# An antibody against bacterial lactoylglutathione lyase

The surface this antibody covers on bacterial lactoylglutathione lyase combines strands, loops and the side of a helix. It is rich in acidic side chains, with aromatic and aliphatic ones lying between them.

Target: MIDHVSIKVSDLEESRKFYEKAFESLDYKIDFGELGVFWAFDVKKGLFEIIQANKDEEVMPIHVAFRVNSKRLVDSFYRSAIEAGGKDNGKPEPCPEYTKTYYAGFVFDPDGHNIEVMMD

Starting antibody Fv: VH: DVQLQESGPGLVKPSQSLSLTCSVTGYSITSRRVVNWIRQFPGNKLEWMGYITYRGETAYNPSLKNRVSITRDTSKNQFFLKLNSVTAEDTARYYCTRFDGTTLYWGQGTLVTVSA VL: DIVMTQSQKFMSTSVGDRVSITCKASQNVKSSVAWYQQKPGQSPKLLIYSADTRQTGVPDRFTGSGSGTDFTLTINNMKSEDLADYFCQQVTNSPSTFGAGTKLELK

Co-folded model of the target and the binder:
Amino acid sequence: MIDHVSIKVSDLEESRKFYEKAFESLDYKIDFGELGVFWAFDVKKGLFEIIQANKDEEVMPIHVAFRVNSKRLVDSFYRSAIEAGGKDNGKPEPCPEYTKTYYAGFVFDPDGHNIEVMMD
Amino acid sequence: DVQLQESGPGLVKPSQSLSLTCSVTGYSITSRRVVNWIRQFPGNKLEWMGYITYRGETAYNPSLKNRVSITRDTSKNQFFLKLNSVTAEDTARYYCTRFDGTTLYWGQGTLVTVSA
Amino acid sequence: DIVMTQSQKFMSTSVGDRVSITCKASQNVKSSVAWYQQKPGQSPKLLIYSADTRQTGVPDRFTGSGSGTDFTLTINNMKSEDLADYFCQQVTNSPSTFGAGTKLELK
């Protein structure tokens, strides 16, 4: 079980606004943090942390997938993330090449991190 | 509700260390929180001193030249600030703060005067 | 370190006025600016973060604006309880730094 994951972001307050909006339908909210340093979202089964990258630090895109229990939540996440300024990386649809019941949507965050919400 | 209260000696002699305690009620300090120390000089200038995370990780203002350390005691729900080799320029009101995801809480602050 | 400059140390105002307090950063801080209110004998209170986002419980008459190097806190329909010191803070990089403050006074 992963307790928490931390990703670097280039502009902490921009990413905070993105994730607050994108995560609204999942009820993933900031649990704690520090202005200019980091924000920790309670993602129900652990923490998802966004951390301000140093001025000279290049942010390398990574992939994170969040498991939910309905297609409606996948659809709602995707819509909210696009409305928050995320870039499409895969509209919600079945992905039978992964598993027979897999359903997922994918959005790039402001730094190009590939954020997936899925159910199966 | 969460409350923070700073305490410690109000008067410290030059070249000695000041030691302050931030006592927290309303949550355990082992819960997923960050505590900052910020000071306010005569004339109202504010300076961030450093923080400690719930995992015990610290960061400090480089202007304090490694004179500062921040620690915690989870059994007492307390955070500590130590500032070494003080001068009169360290006279200030010292605050601890924390953010709960919606609100930034400040303690009342404790005045520390550095004087011979 | 990034210097945050609040060029007016004092501002005279009246109840009901629109008041604008400015803050200039010595380099680009994007939108990573916070604003604080401090009343006499009290601790600072966060009003605005991310340049324009109100903290929960802050009245709508407080608005923040700006990006890059120039930032403004605006109080619409100023009330007597708004007489205080106001500070900006950049939170882009460590160490975070504060402006010297602007004190609102009655005319």
């Amino acid at each position: 079980m992963i307790d928490h994951v931390s990703i670097k972001v280039s502009d902490l307050e921009e990413s905070r606004k993105f994730y607050e909006k994108a995560f609204e339908s999942l009820d993933y909210k900031i649990d704690f943090g520090e202005l200019g340093v980091f924000w920790a979202f309670d993602v129900k089964k652990g923490l998802f942390e966004i951390i301000q990258a140093n001025k000279d630090e290049e942010v390398m895109p990574i992939h994170v997938a969040f498991r939910v229990n309905s297609k409606r939540l996948v659809d709602s996440f995707y819509r909210s993330a696009i409305e928050a300024g995320g870039k499409d990386n895969g509209k919600p649809e079945p992905c039978p090449e992964y598993t027979k019941t897999y359903y997922a949507g994918f959005v790039f965050d402001p730094d190009g991190h590939n954020i997936e919400v899925m159910m199966d | 509700d969460v409350q923070l209260q700073e305490s410690g000696p109000g008067l410290v002699k030059p070249s000695q260390s000041l030691s302050l305690t931030c006592s927290v009620t309303g949550y355990s300090i082992t819960s997923r929180r960050v505590v900052n120390w910020i000071r306010q000089f005569p004339g109202n200038k504010l300076e961030w001193m450093g923080y400690i995370t719930y995992r015990g990780e610290t960061a400090y203002n480089p202007s304090l030249k490694n004179r500062v350390s921040i620690t915690r005691d989870t059994s007492k729900n307390q955070f500590f600030l130590k500032l070494n080799s003080v001068t009169a320029e360290d006279t200030a009101r010292y605050y601890c703060t924390r953010f709960d995801g919606t609100t930034l809480y400040w303690g009342q602050g404790t005045l520390v005067t550095v004087s011979a | 370190d990034i210097v945050m400059t609040q060029s007016q140390k004092f501002m005279s105002t009246s109840v009901g006025d629109r008041v604008s307090i400015t803050c200039k950063a010595s380099q680009n801080v994007k939108s990573s600016v916070a604003w604080y209110q401090q009343k006499p004998g009290q601790s600072p209170k966060l009003l605005i973060y991310s340049a324009d986002t109100r903290q929960t419980g802050v009245p709508d008459r407080f608005t923040g604006s700006g990006s890059g190097t120039d930032f403004t806190l605006t109080i619409n329909n100023m009330k007597s309880e708004d007489l205080a010191d106001y500070f900006c803070q950049q939170v882009t990089n460590s160490p975070s730094t504060f402006g010297a403050g602007t004190k609102l006074e009655l005319k």

HC and LC mark the antibody's heavy and light chains, each numbered sequentially; residues without either label belong to the target. Each mutant was made from, and compared with, the best design so far, called the reference. All structures and binding effects were computed, and none was tested experimentally.

## 1. HC Tyr51 and LC Val91

Aspartate in place of HC Tyr51, with tryptophan in place of LC Val91, greatly reduced predicted binding. The tyrosine had rested on Val37, and the valine on Leu35 and Gly36. The mutant could not be placed reliably, so added charge near an acidic surface and excess bulk are only possible explanations.

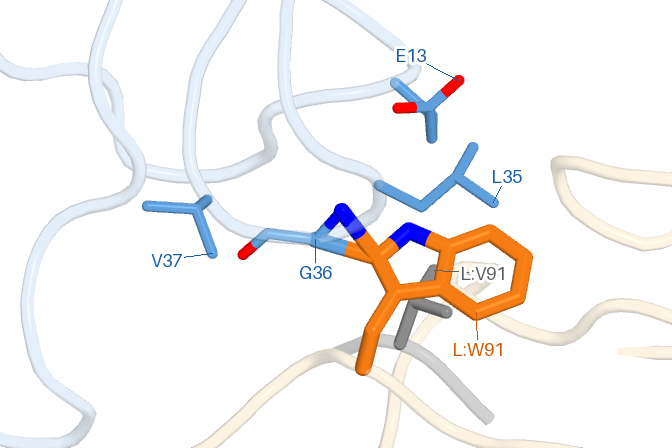
Tryptophan in place of LC Val91 near Leu35 and Gly36, with the old side chain gray, the new one orange and target residues blue. Dashes in these pictures mark polar contacts in a single prediction; only those that persist from model to model count as bonds in the text.

## 2. HC Val34

Isoleucine in place of HC Val34 left predicted binding unchanged. Both branched side chains lay against Glu34 and Phe38, so the extra carbon apparently fitted without finding a new partner.

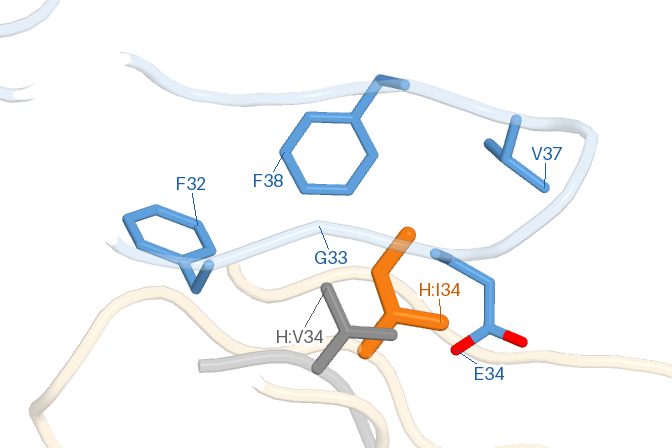
Isoleucine in place of HC Val34, with Glu34 and Phe38.

## 3. LC Val91

With isoleucine in place of LC Val91, the mutant scored level with the reference. Contact with Leu35 and Gly36 persisted, suggesting room for modest growth. Nearby, a hydrogen bond to Arg16 passed from LC Tyr49 to LC Ser50.

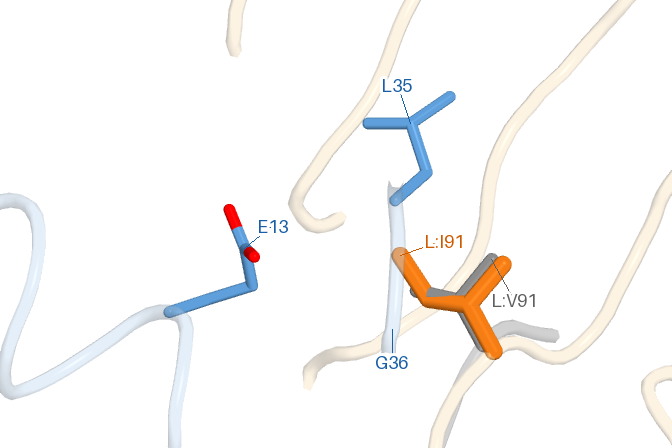
Isoleucine in place of LC Val91, with Leu35 and Gly36.

## 4. HC Arg32 and LC Thr53

Lysine in place of HC Arg32 and tyrosine in place of LC Thr53 made no appreciable difference to the calculation. Lysine kept the contact with Phe32 but lost Leu47 and the salt bridge to Asp31. Tyrosine lay along Arg16 and Lys17, whereas threonine had only grazed Lys17. Loss and gain may have cancelled.

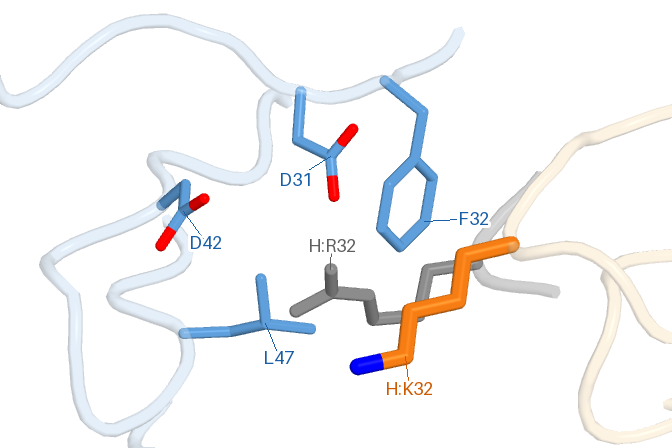
Lysine in place of HC Arg32, with Asp31, Phe32 and Leu47.

## 5. LC Ser32 and LC Ser50

Threonine in place of LC Ser32, together with asparagine in place of LC Ser50, was disfavored by the calculation. LC Ser32 had skimmed Asp11 and Glu13, while LC Ser50 had hydrogen-bonded to Glu13. No dependable model of the new complex emerged, leaving the cause unclear.

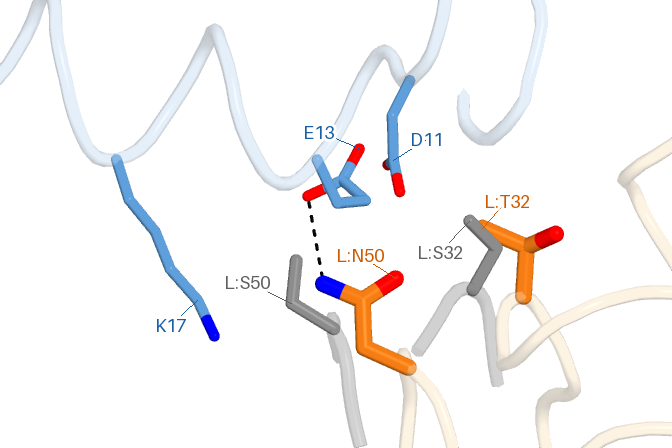
Threonine in place of LC Ser32 and asparagine in place of LC Ser50, with Asp11, Glu13 and Lys17.

## 6. HC Tyr54 and LC Lys30

Lysine in place of HC Tyr54 and valine in place of LC Lys30 were predicted to impair binding severely. The tyrosine had leaned on Phe32 and hydrogen-bonded to Glu49, and LC Lys30 had touched Asp11. Lysine cannot reproduce that combination of ring and hydroxyl, but the mutant's position was uncertain and either edit could have been responsible.

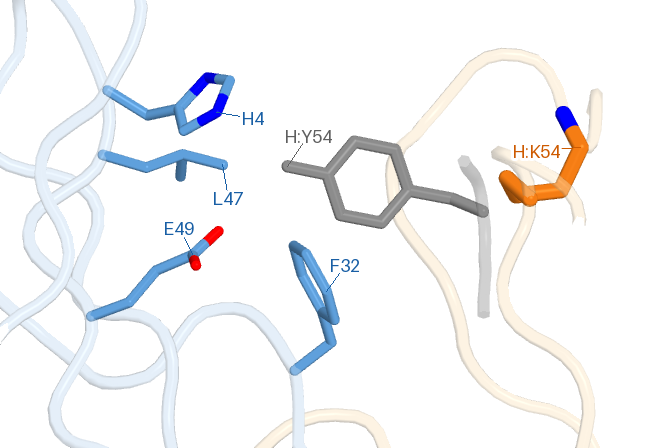
Lysine in place of HC Tyr54, overlaid on the earlier design's pose, with Phe32 and Glu49.

## 7. HC Arg33 and LC Ser50

Predicted binding held steady with methionine in place of HC Arg33 and isoleucine in place of LC Ser50. The arginine's salt bridge to Asp31 gave way to a faint contact with Phe32. Isoleucine still touched Glu13 but could not donate serine's hydrogen bond. Contacts with Glu34, Asp11 and Arg16 also disappeared elsewhere, so the contacts do not explain the tolerance.

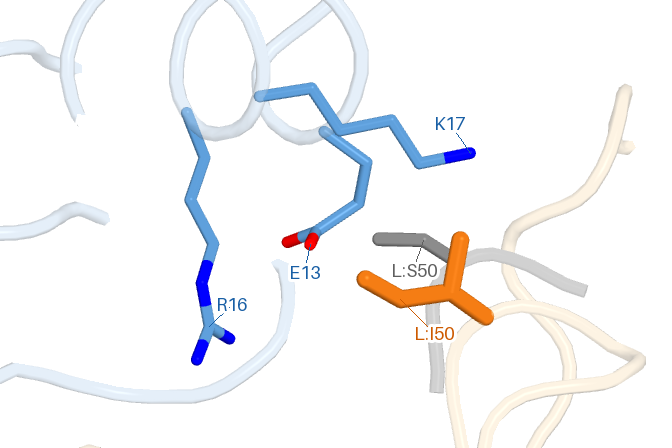
Isoleucine in place of LC Ser50, with Glu13, Arg16 and Lys17.

## 8. HC Gly101

Asparagine in place of HC Gly101 improved predicted binding, and this mutant became the reference. Glycine had only brushed Arg16 and the stretch from Ile30 to Phe32. Asparagine formed a hydrogen bond from its own backbone to that of Asp31, while HC Thr102 reached Ile30 and HC Tyr51 met Glu34.

A closer fit of the loop against the strand probably outweighed the costs: HC Asp100 approached the like-charged Asp31, LC Lys30 left Asp11, and LC Tyr49 lost its hydrogen bond to Arg16.

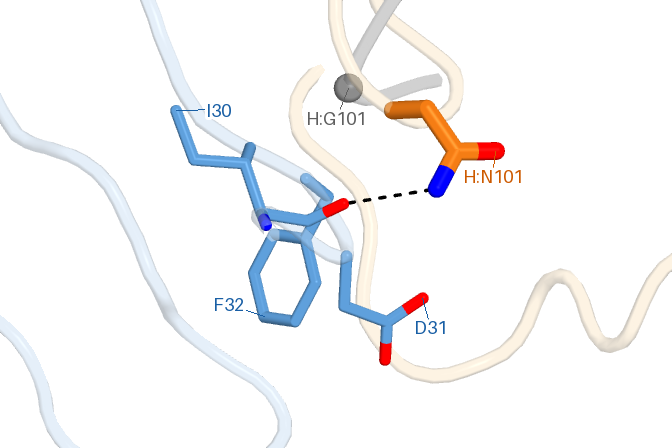
Asparagine in place of HC Gly101, with Ile30, Asp31 and Phe32.

## 9. HC Asn36 and LC Ser50

A mutant with arginine in place of HC Asn36 and alanine in place of LC Ser50 scored about the same as the reference. Arginine turned a hydrogen bond with Glu34 into a salt bridge, and alanine preserved contact with Glu13. The new charge pair brought no net gain, perhaps because drawing charges out of water has a cost.

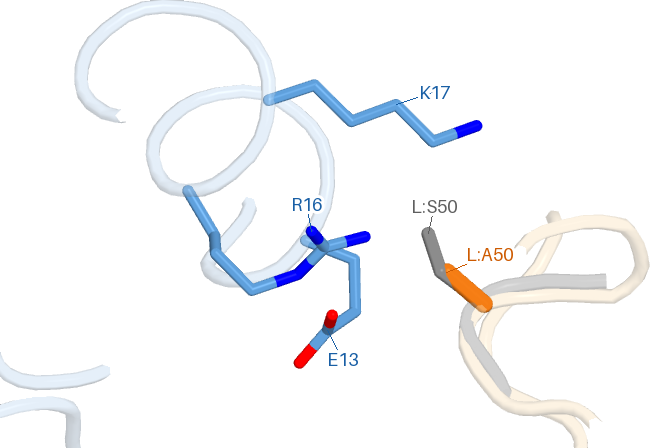
Alanine in place of LC Ser50, with Glu13, Arg16 and Lys17.

## 10. HC Phe99 and LC Ser31

Methionine in place of HC Phe99, with threonine in place of LC Ser31, was favored by the calculation, and both were carried forward. Like phenylalanine, methionine sat against Leu35 and Trp39. Threonine just reached Glu13, where serine had lacked a stable contact.

HC Arg33 also gained a hydrogen bond to the backbone of Asp31, and HC Asp100 was no longer close to that acid. Methionine's flexibility may have let the loop settle, though the two edits cannot be separated.

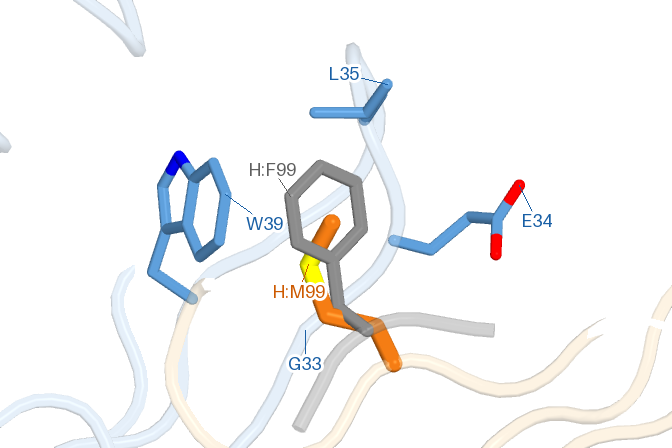
Methionine in place of HC Phe99, with Leu35 and Trp39.

## 11. HC Asn101 and LC Ser32

Glycine in place of HC Asn101 and phenylalanine in place of LC Ser32 made the antibody more likely to bind, by the model, and gave a new reference. The restored glycine lost a hydrogen bond to the backbone of Ile30 but kept the one to Asp31, which needs no side chain. HC Tyr51 slipped off Val37.

Where serine had made no lasting contact, phenylalanine spread across Leu12, Glu13, Gly36 and Gln52. Covering this patch plausibly drove the gain, although that edit was never tried alone.

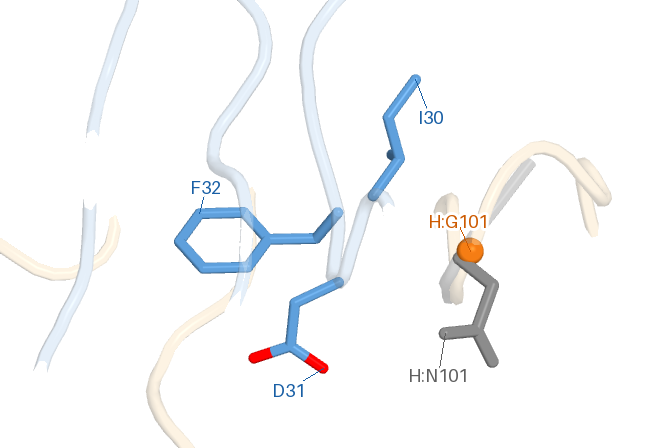
Glycine in place of HC Asn101, with Ile30, Asp31 and Phe32.

## 12. HC Asn36 and LC Thr53

With histidine in place of HC Asn36 and serine in place of LC Thr53, the mutant scored far below the reference. Serine maintained threonine's hydrogen bond to Arg16, and LC Lys30 gained one to the backbone of Ser10. Histidine touched Glu34 without hydrogen-bonding, and HC Arg33 lost its hold on Asp31. Since asparagine and arginine had both bonded to Glu34, histidine's rigid ring is the likelier cause.

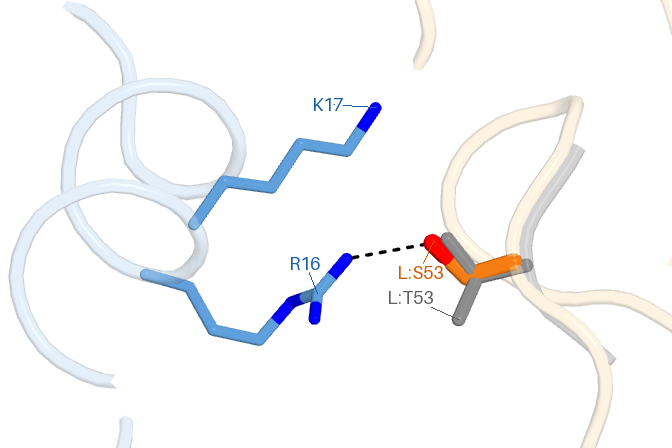
Serine in place of LC Thr53, with Arg16 and Lys17.

## 13. HC Tyr51 and LC Phe32

Arginine in place of HC Tyr51 and isoleucine in place of LC Phe32 sharply reduced predicted binding. Arginine added a salt bridge where tyrosine had simply touched Glu34, but HC Asn36 lost its hydrogen bond to that residue. Isoleucine retained only Glu13 from the patch that phenylalanine had covered. The salt bridge apparently could not repay these losses.

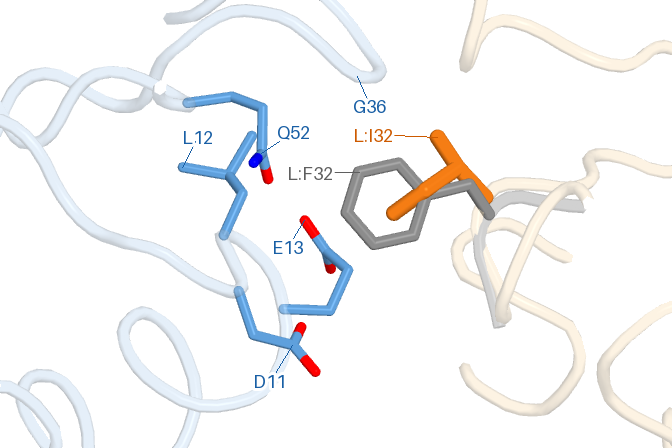
Isoleucine in place of LC Phe32, with Leu12, Glu13, Gly36 and Gln52.

## 14. HC Tyr51 and LC Tyr49

The calculation strongly disfavored glycine in place of HC Tyr51 combined with lysine in place of LC Tyr49. The former tyrosine had rested on Glu34, and the latter on Arg16, Leu35 and Trp39. The new complex was too uncertain to interpret. Glycine could have left a gap, and lysine could have been repelled by Arg16.

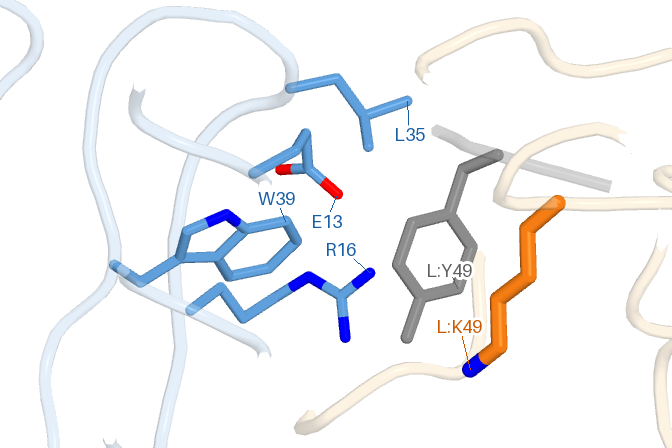
Lysine in place of LC Tyr49, with Arg16, Leu35 and Trp39.

## 15. LC Val91 and LC Thr92

Threonine in place of LC Val91 and arginine in place of LC Thr92 left predicted binding essentially unchanged. Threonine, shaped much like valine, kept Leu35 but lost Gly36, while LC Phe32 lost Gln52. Neither side chain at LC position 92 engaged the target consistently, which may explain why the added charge seemed to matter little.

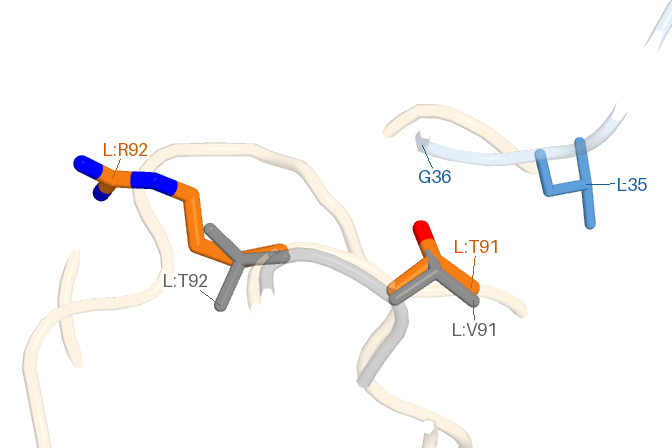
Threonine in place of LC Val91 and arginine in place of LC Thr92, with Leu35 and Gly36.

## What the target wants

The best design was mutant 11, which scored far above the start and had a confidently modelled interface. It differed from the start by HC Met99, LC Thr31 and LC Phe32.

Final antibody Fv: VH: DVQLQESGPGLVKPSQSLSLTCSVTGYSITSRRVVNWIRQFPGNKLEWMGYITYRGETAYNPSLKNRVSITRDTSKNQFFLKLNSVTAEDTARYYCTRMDGTTLYWGQGTLVTVSA VL: DIVMTQSQKFMSTSVGDRVSITCKASQNVKTFVAWYQQKPGQSPKLLIYSADTRQTGVPDRFTGSGSGTDFTLTINNMKSEDLADYFCQQVTNSPSTFGAGTKLELK

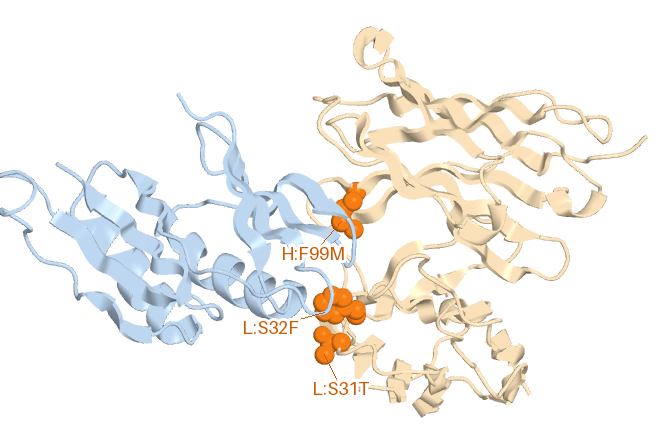
The whole final complex, with the target pale blue, the antibody pale orange and side chains that differ from the start as orange spheres.

The predictions favor broad side-chain contact supported by hydrogen bonds. That means an aromatic ring at LC position 32 over Leu12 and Gly36, and a flexible hydrophobic residue at HC position 99 beside Leu35 and Trp39. The backbone at HC position 101 should pair with that of Asp31, which either glycine or asparagine allowed.

The acidic residues suit well-placed donors: HC Asn36 for Glu34, and HC Tyr54 and HC Arg55 for Glu49. HC Arg33 engaged Asp31, though an earlier reference tolerated its replacement. On the helix, LC Ser50 and LC Thr53 bonded to Arg16, and LC Asp52 paired with Lys17. Modest branched side chains suffice at HC position 34 and LC position 91.

The predictions argue against histidine at HC position 36 and against replacing HC Tyr51, HC Tyr54 or LC Tyr49, although all of these edits were tried only in pairs. Despite the acidic surface, neither mutant that introduced an arginine salt bridge to Glu34 improved predicted binding.